Shaping a nanobody against a Cytophagales response regulator

A phenylalanine stood out from a helix of the target, a response regulator from Cytophagales, and several side chains of the starting nanobody gathered around its ring. Every structure and change in binding described here was predicted by computation, and none was measured.

The target sequence: MNEKINKLECVLLIDDDEATNFYHKIILKEECTQVHVQAVSSAKEGLDFLLGRETFADSPKPGIIFLDINMPGMNGWDFLAKYNELSSDIHERSVIAMLTTSINPDDRERATAIPVVKEFVHKPLTPEVFKKIVQKNFAD

The starting nanobody: QLQLVESGGGLVQAGGSLRLSCTASGSYSMLGWFRQGPGKEREFVAYIGARKGSTYYADSVKGRFTISRDNAKNTLYLQMNSLKSEDTAVYYCAAILVYYGIYFVWGKGTRVTVSS

Structure prediction before any mutation:
Amino acid sequence: MNEKINKLECVLLIDDDEATNFYHKIILKEECTQVHVQAVSSAKEGLDFLLGRETFADSPKPGIIFLDINMPGMNGWDFLAKYNELSSDIHERSVIAMLTTSINPDDRERATAIPVVKEFVHKPLTPEVFKKIVQKNFAD
Amino acid sequence: QLQLVESGGGLVQAGGSLRLSCTASGSYSMLGWFRQGPGKEREFVAYIGARKGSTYYADSVKGRFTISRDNAKNTLYLQMNSLKSEDTAVYYCAAILVYYGIYFVWGKGTRVTVSS
């Protein structure tokens, strides 16, 4: 029995691509049937969710945020700049995992230099990678 | 080239049943059902997981609809029981294809009309 996965109450998916969000939601729901998986299509909606703004006032707070790098308007790096300004309470609750469609050495190097980013992984998210992220960040 | 063909739609009275089918011609990573009612946005109905066969349902249909899959026929089914007028919609079979990216592939849809 994996008690650490059961402690994860909410996962936030931030990606402008609807198919990607739906696919990742399916992967996550198959691995953690009790988890609330929230998908949003923009960095702004992601911030609104974290801050309980708009329609998100009663939403559970995410333990993991999967953040796409390339989004129109406010991209993943812009989201991180805003996220870094948020209260330490939010930072203590959440793990940021950045997602990318390809290996880009510049993107990995940049992500490594950002302390709030705990993981940098390739799309699509797999059950195996998800389990590793949970194990690494929520295990004793 | 993946193609999805839905069938089984029709007119049914409230409380009745229909069974929808979706046959896929090709490979995919996931199959599910969505619907679009009059004047509404397309909404999720149900899907079945490719790896574990886990089923997931929208709250509005849970307990009334059952999704299943016949892998030998590459066919997805949606058994719709206890139909209500609010179930009236065009029902779309949808697949996820993971190939140099993640994409929806949509069927053309099959109409379900529930009369009171």

Residues were numbered sequentially along each chain, without an antibody scheme. The ring belonged to target Phe22, which formed a hydrophobic patch with Ala19, Tyr23 and Ile26. Each step swapped binder residues in the parent, meaning the best design up to then.

Step 1 changed arginine 51 to lysine and isoleucine 96 to leucine, and the modelled interaction got weaker. Leu96 kept the same partners, but Lys51 lost the arginine's salt bridge to target Glu31 and its contact with Pro127. Binder Tyr56 also lost its hydrogen bonds to the target backbone. These losses were a plausible cause, and the parent stayed.

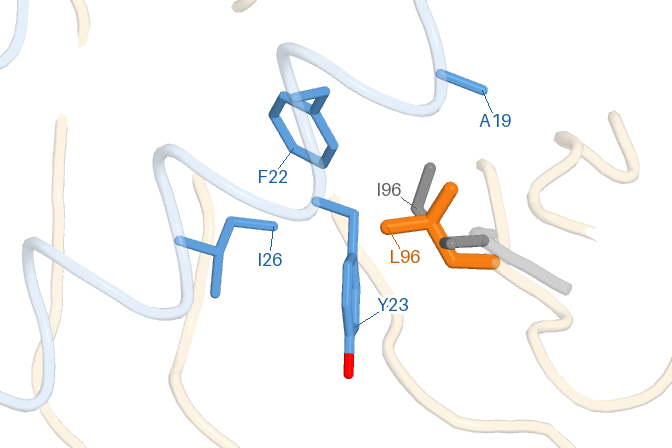
Isoleucine 96 (gray) to leucine (orange), with target Ala19, Phe22, Tyr23 and Ile26 in blue. Dashes in these pictures mark polar contacts in a single prediction; some don't hold up in repeat predictions, and the text doesn't count them.

Step 2 combined serine 29 to phenylalanine, isoleucine 96 to leucine, tyrosine 100 to glutamate and isoleucine 102 to valine. The set was expected to help and became the parent. Ser29 had only grazed target Tyr23, whereas Phe29 lay against both Tyr23 and Ile26. Positions 96 and 102 kept their partners, 100 had no steady one, and binder Tyr56 again lost its hydrogen bonds. Covering more hydrophobic surface probably contributed, though no swap was isolated.

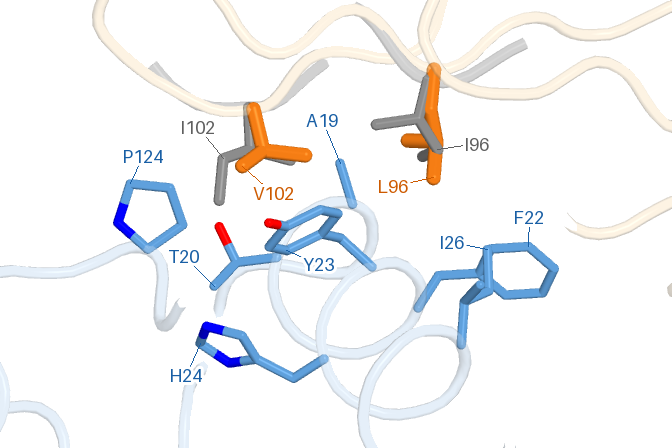
Isoleucine 102 to valine and isoleucine 96 to leucine, with target residues including Ala19, Phe22, Tyr23 and Pro124.

Step 3 took glycine 49 to arginine, tyrosine 56 to leucine, leucine 96 to threonine and tyrosine 103 to leucine. The modelled interaction became far weaker, and the swaps were dropped. The variant could not be placed reliably, so its contacts were unknown. Polar threonine may have suited target Ala19, Phe22 and Tyr23 poorly, but any of the four could have been responsible.

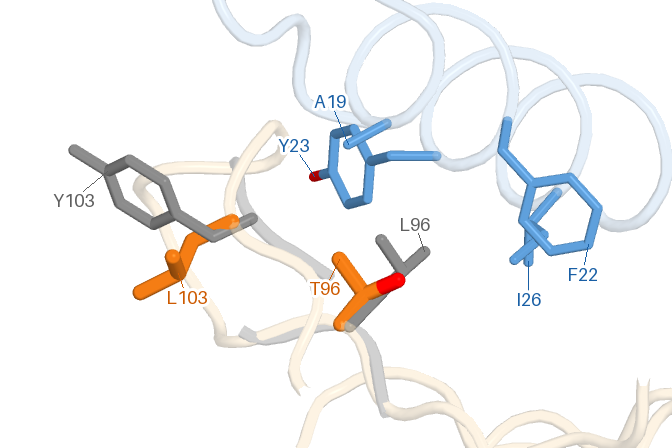
Leucine 96 to threonine and tyrosine 103 to leucine, overlaid on the parent's pose near target Ala19, Phe22, Tyr23 and Ile26.

Step 4, tyrosine 99 to glycine with glycine 101 to arginine, strengthened the modelled interaction and was carried forward. Neither old residue had held a steady contact. Afterwards Gly99 merely brushed target Pro124 and Arg101 found no lasting partner, so the contacts did not explain the gain.

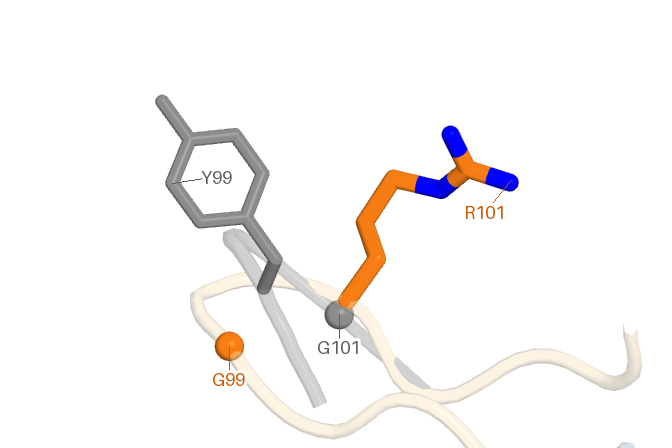
Tyrosine 99 to glycine and glycine 101 to arginine, with no target residue near enough to draw.

Step 5 changed methionine 30 to leucine, arginine 51 to lysine, lysine 52 to serine and glutamate 100 to arginine. Predicted binding stayed about level, so the parent remained. Lys51 gained a salt bridge to target Glu31, while binder residue 30 lost target Phe22 and binder Phe29 lost target Ile26. Gain and losses may have cancelled.

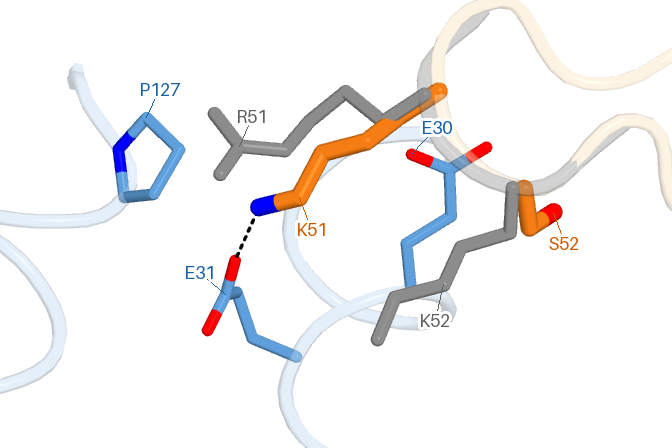
Arginine 51 to lysine and lysine 52 to serine, beside target Glu30, Glu31 and Pro127.

Step 6, glycine 49 to alanine with tyrosine 103 to glycine, was expected to hurt greatly and was discarded. The old residues had only skimmed target Glu30 and Ala19, respectively, and the variant had no dependable placement. Tyr103, also replaced in step 3, may have supported the binder's own loop, which glycine would loosen. Both steps altered position 49 too, leaving this uncertain.

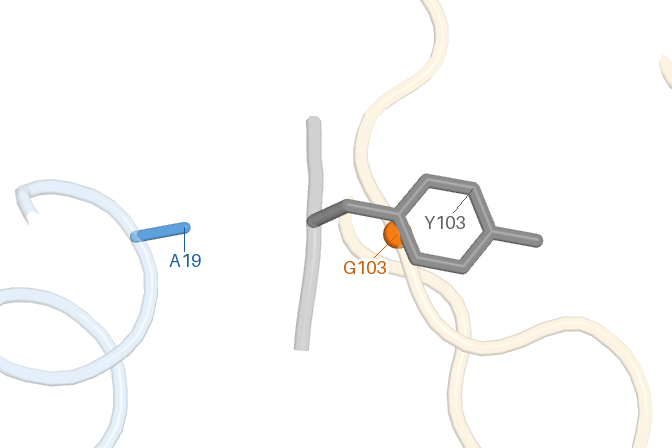
Tyrosine 103 to glycine, overlaid on the parent's pose beside target Ala19.

Step 7 paired lysine 52 to asparagine with valine 102 to tryptophan, and the modelled interaction got much weaker. Val102 had nestled among target Ala19, Thr20, Tyr23 and Pro124, while Lys52 had hardly reached Glu30. No trustworthy complex emerged, but a double ring crowding the valine's space seemed the likelier cause. The parent was retained.

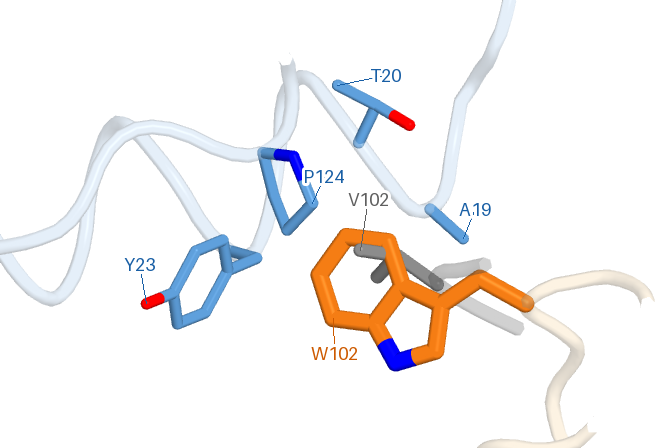
Valine 102 to tryptophan, overlaid on the parent's pose among target Ala19, Thr20, Tyr23 and Pro124.

Step 8 tried arginine 51 to lysine alone, which made little predicted difference and was not kept. In this parent the arginine only grazed target Glu30 and Pro127, and lysine made no steady contact. Unlike in step 1, there was no salt bridge to lose.

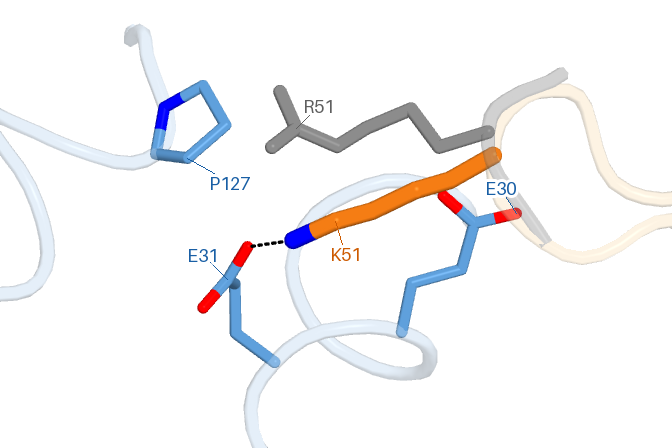
Arginine 51 to lysine, with target Glu30, Glu31 and Pro127.

Step 9, glutamate 100 to leucine, left the modelled interaction about the same and the parent in place. Glutamate had brushed target Lys123 and Pro124, and leucine brushed only Pro124. Charge apparently mattered little at this fringe.

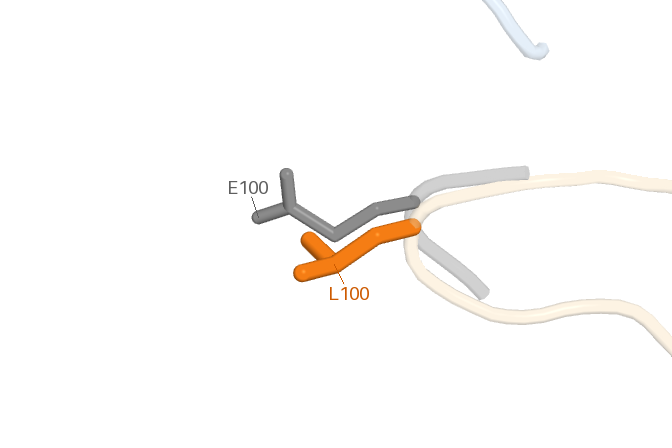
Glutamate 100 to leucine, with no target residue within drawing range.

Step 10 changed valine 102 to phenylalanine, a swap expected to hurt severely, and it was rejected. The ring still met target Ala19, Tyr23 and Pro124 but lost Thr20. Binder Phe29 came away from target Ile26, and binder Val98 from target Tyr23, although binder Lys52 gained contact with target Glu30. This lone swap suggested that bulk at 102 disturbed the surrounding fit.

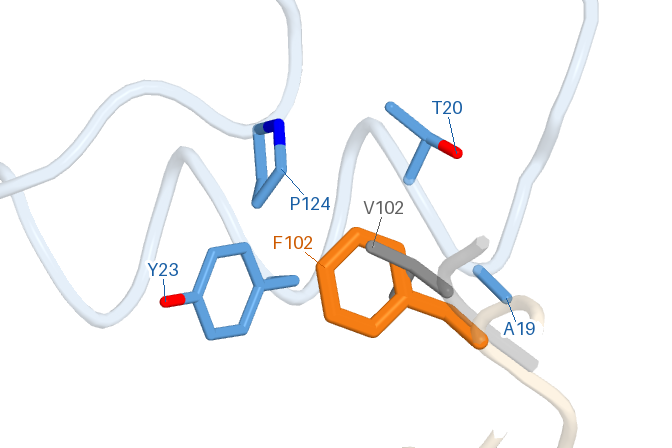
Valine 102 to phenylalanine, among target Ala19, Thr20, Tyr23 and Pro124.

In step 11, leucine 96 to methionine and glutamate 100 to arginine weakened the modelled interaction, and neither was kept. Residue 96 held target Tyr23 but traded Ala19 for Phe22, and the backbone of binder Ala50 lost a hydrogen bond to target Glu30. Residue 100 remained peripheral, making methionine's different shape the more probable cause.

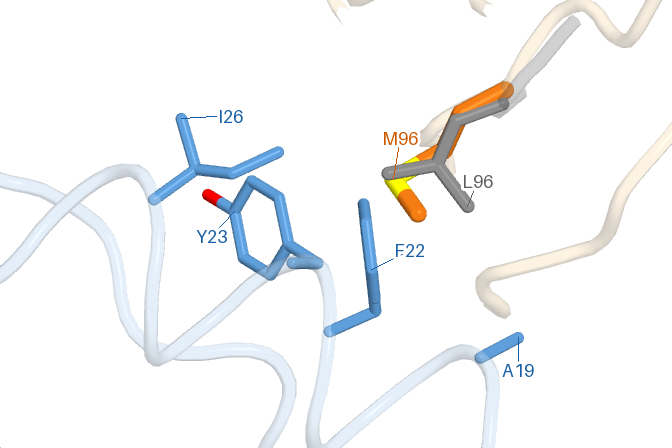
Leucine 96 to methionine, with target Ala19, Phe22, Tyr23 and Ile26.

Step 12 brought glycine 49 to methionine and valine 102 to aspartate. The pair was expected to hurt badly, and the parent stood. The binder's position was too uncertain to read contacts. Burying a charge in the valine's largely nonpolar niche would probably be costly, though methionine's share could not be separated.

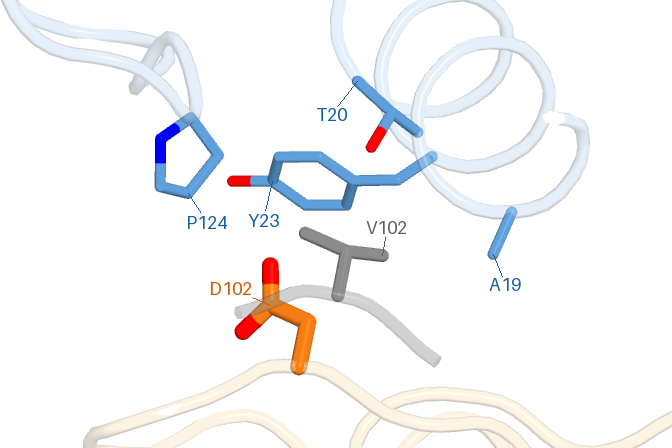
Valine 102 to aspartate, overlaid on the parent's pose among target Ala19, Thr20, Tyr23 and Pro124.

Step 13 changed glycine 49 to leucine, and the modelled interaction got stronger, giving a new parent. Where glycine had scarcely reached target Glu30, leucine rested against Ile26 and Glu30. Binder Lys52 gained a salt bridge to that glutamate, while binder Ala50 lost its hydrogen bond to it. Leucine seemingly filled unused space beside the helix. The setbacks with arginine, alanine and methionine here may therefore have come from their companion swaps.

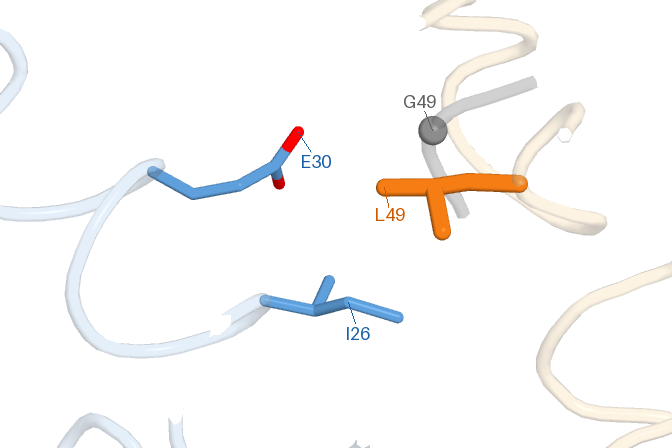
Glycine 49 to leucine, beside target Ile26 and Glu30.

Step 14, lysine 52 to arginine with valine 98 to tyrosine, was expected to hurt and was set aside. Arg52 preserved the salt bridge to target Glu30. Tyr98 kept target Tyr23 and added Pro124, but binder Val102 lost target Thr20. The larger ring may have nudged the valine out of place.

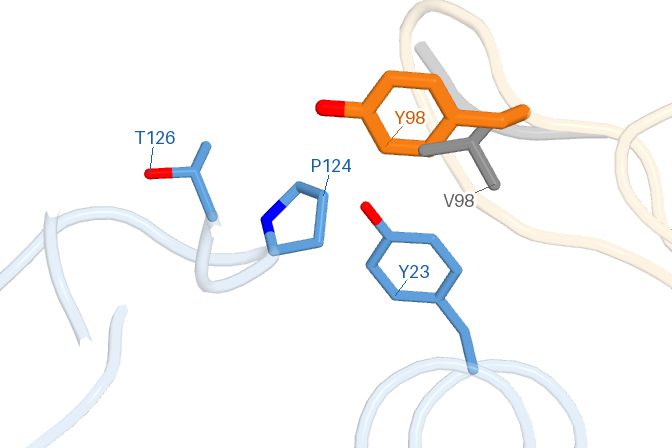
Valine 98 to tyrosine, with target Tyr23, Pro124 and Thr126.

Step 15 took phenylalanine 29 to tyrosine and lysine 52 to serine, with predicted binding essentially unchanged, so the parent was kept. Tyr29 covered target Tyr23 and Ile26 as phenylalanine had. The salt bridges from binder 52 and Arg42 to target Glu30 and Glu18 disappeared, as did the contacts of binder Met30 with target Ile26 and binder Leu49 with target Glu30. The contacts did not readily explain the level result, though exposed salt bridges often contribute little.

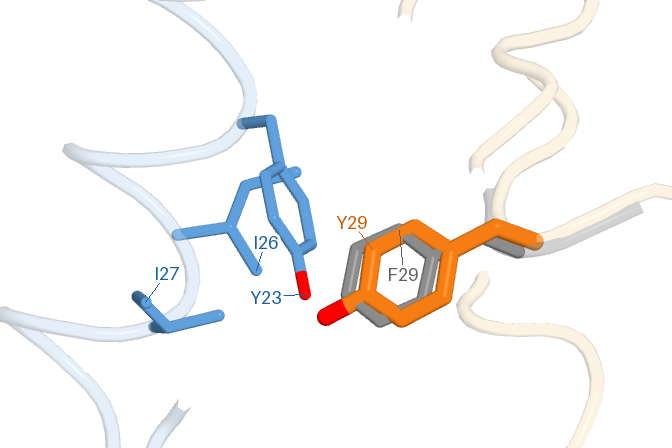
Phenylalanine 29 to tyrosine, with target Tyr23, Ile26 and Ile27.

The best design came from step 13 and carried Phe29, Leu49, Leu96, Gly99, Glu100, Arg101 and Val102. Its modelled interaction was far stronger than the starting nanobody's, and its interface was confidently predicted.

Its sequence: QLQLVESGGGLVQAGGSLRLSCTASGSYFMLGWFRQGPGKEREFVAYILARKGSTYYADSVKGRFTISRDNAKNTLYLQMNSLKSEDTAVYYCAALLVGERVYFVWGKGTRVTVSS

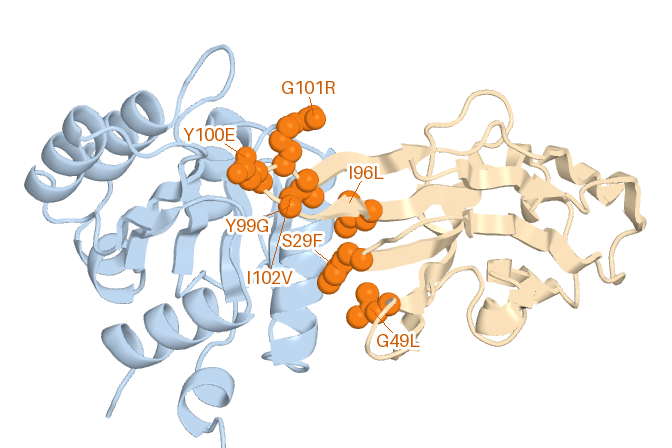
The whole final complex, with the target pale blue, the binder pale orange and the changed side chains as orange spheres.

The predictions favored a close hydrophobic cover over the target helix. Binder Met30, Phe34, Phe44, Tyr47 and Phe104 surrounded target Phe22. An aromatic ring at binder 29 spanned target Tyr23 and Ile26, and leucine at binder 49, the only swap expected to help when tried alone, extended the cover to target Glu30. Aliphatic side chains suited binder 96, 98 and 102 around target Tyr23, with small, nonpolar Val102 also reaching Ala19, Thr20 and Pro124.

Charges at the rim appeared to matter less, and binder 100 was tolerant. The clearest thing to avoid was an aromatic ring at binder 102. On the less certain evidence of combined swaps, the predictions also disfavored aspartate at 102, threonine or methionine at 96, tyrosine at 98 and the removal of Tyr103.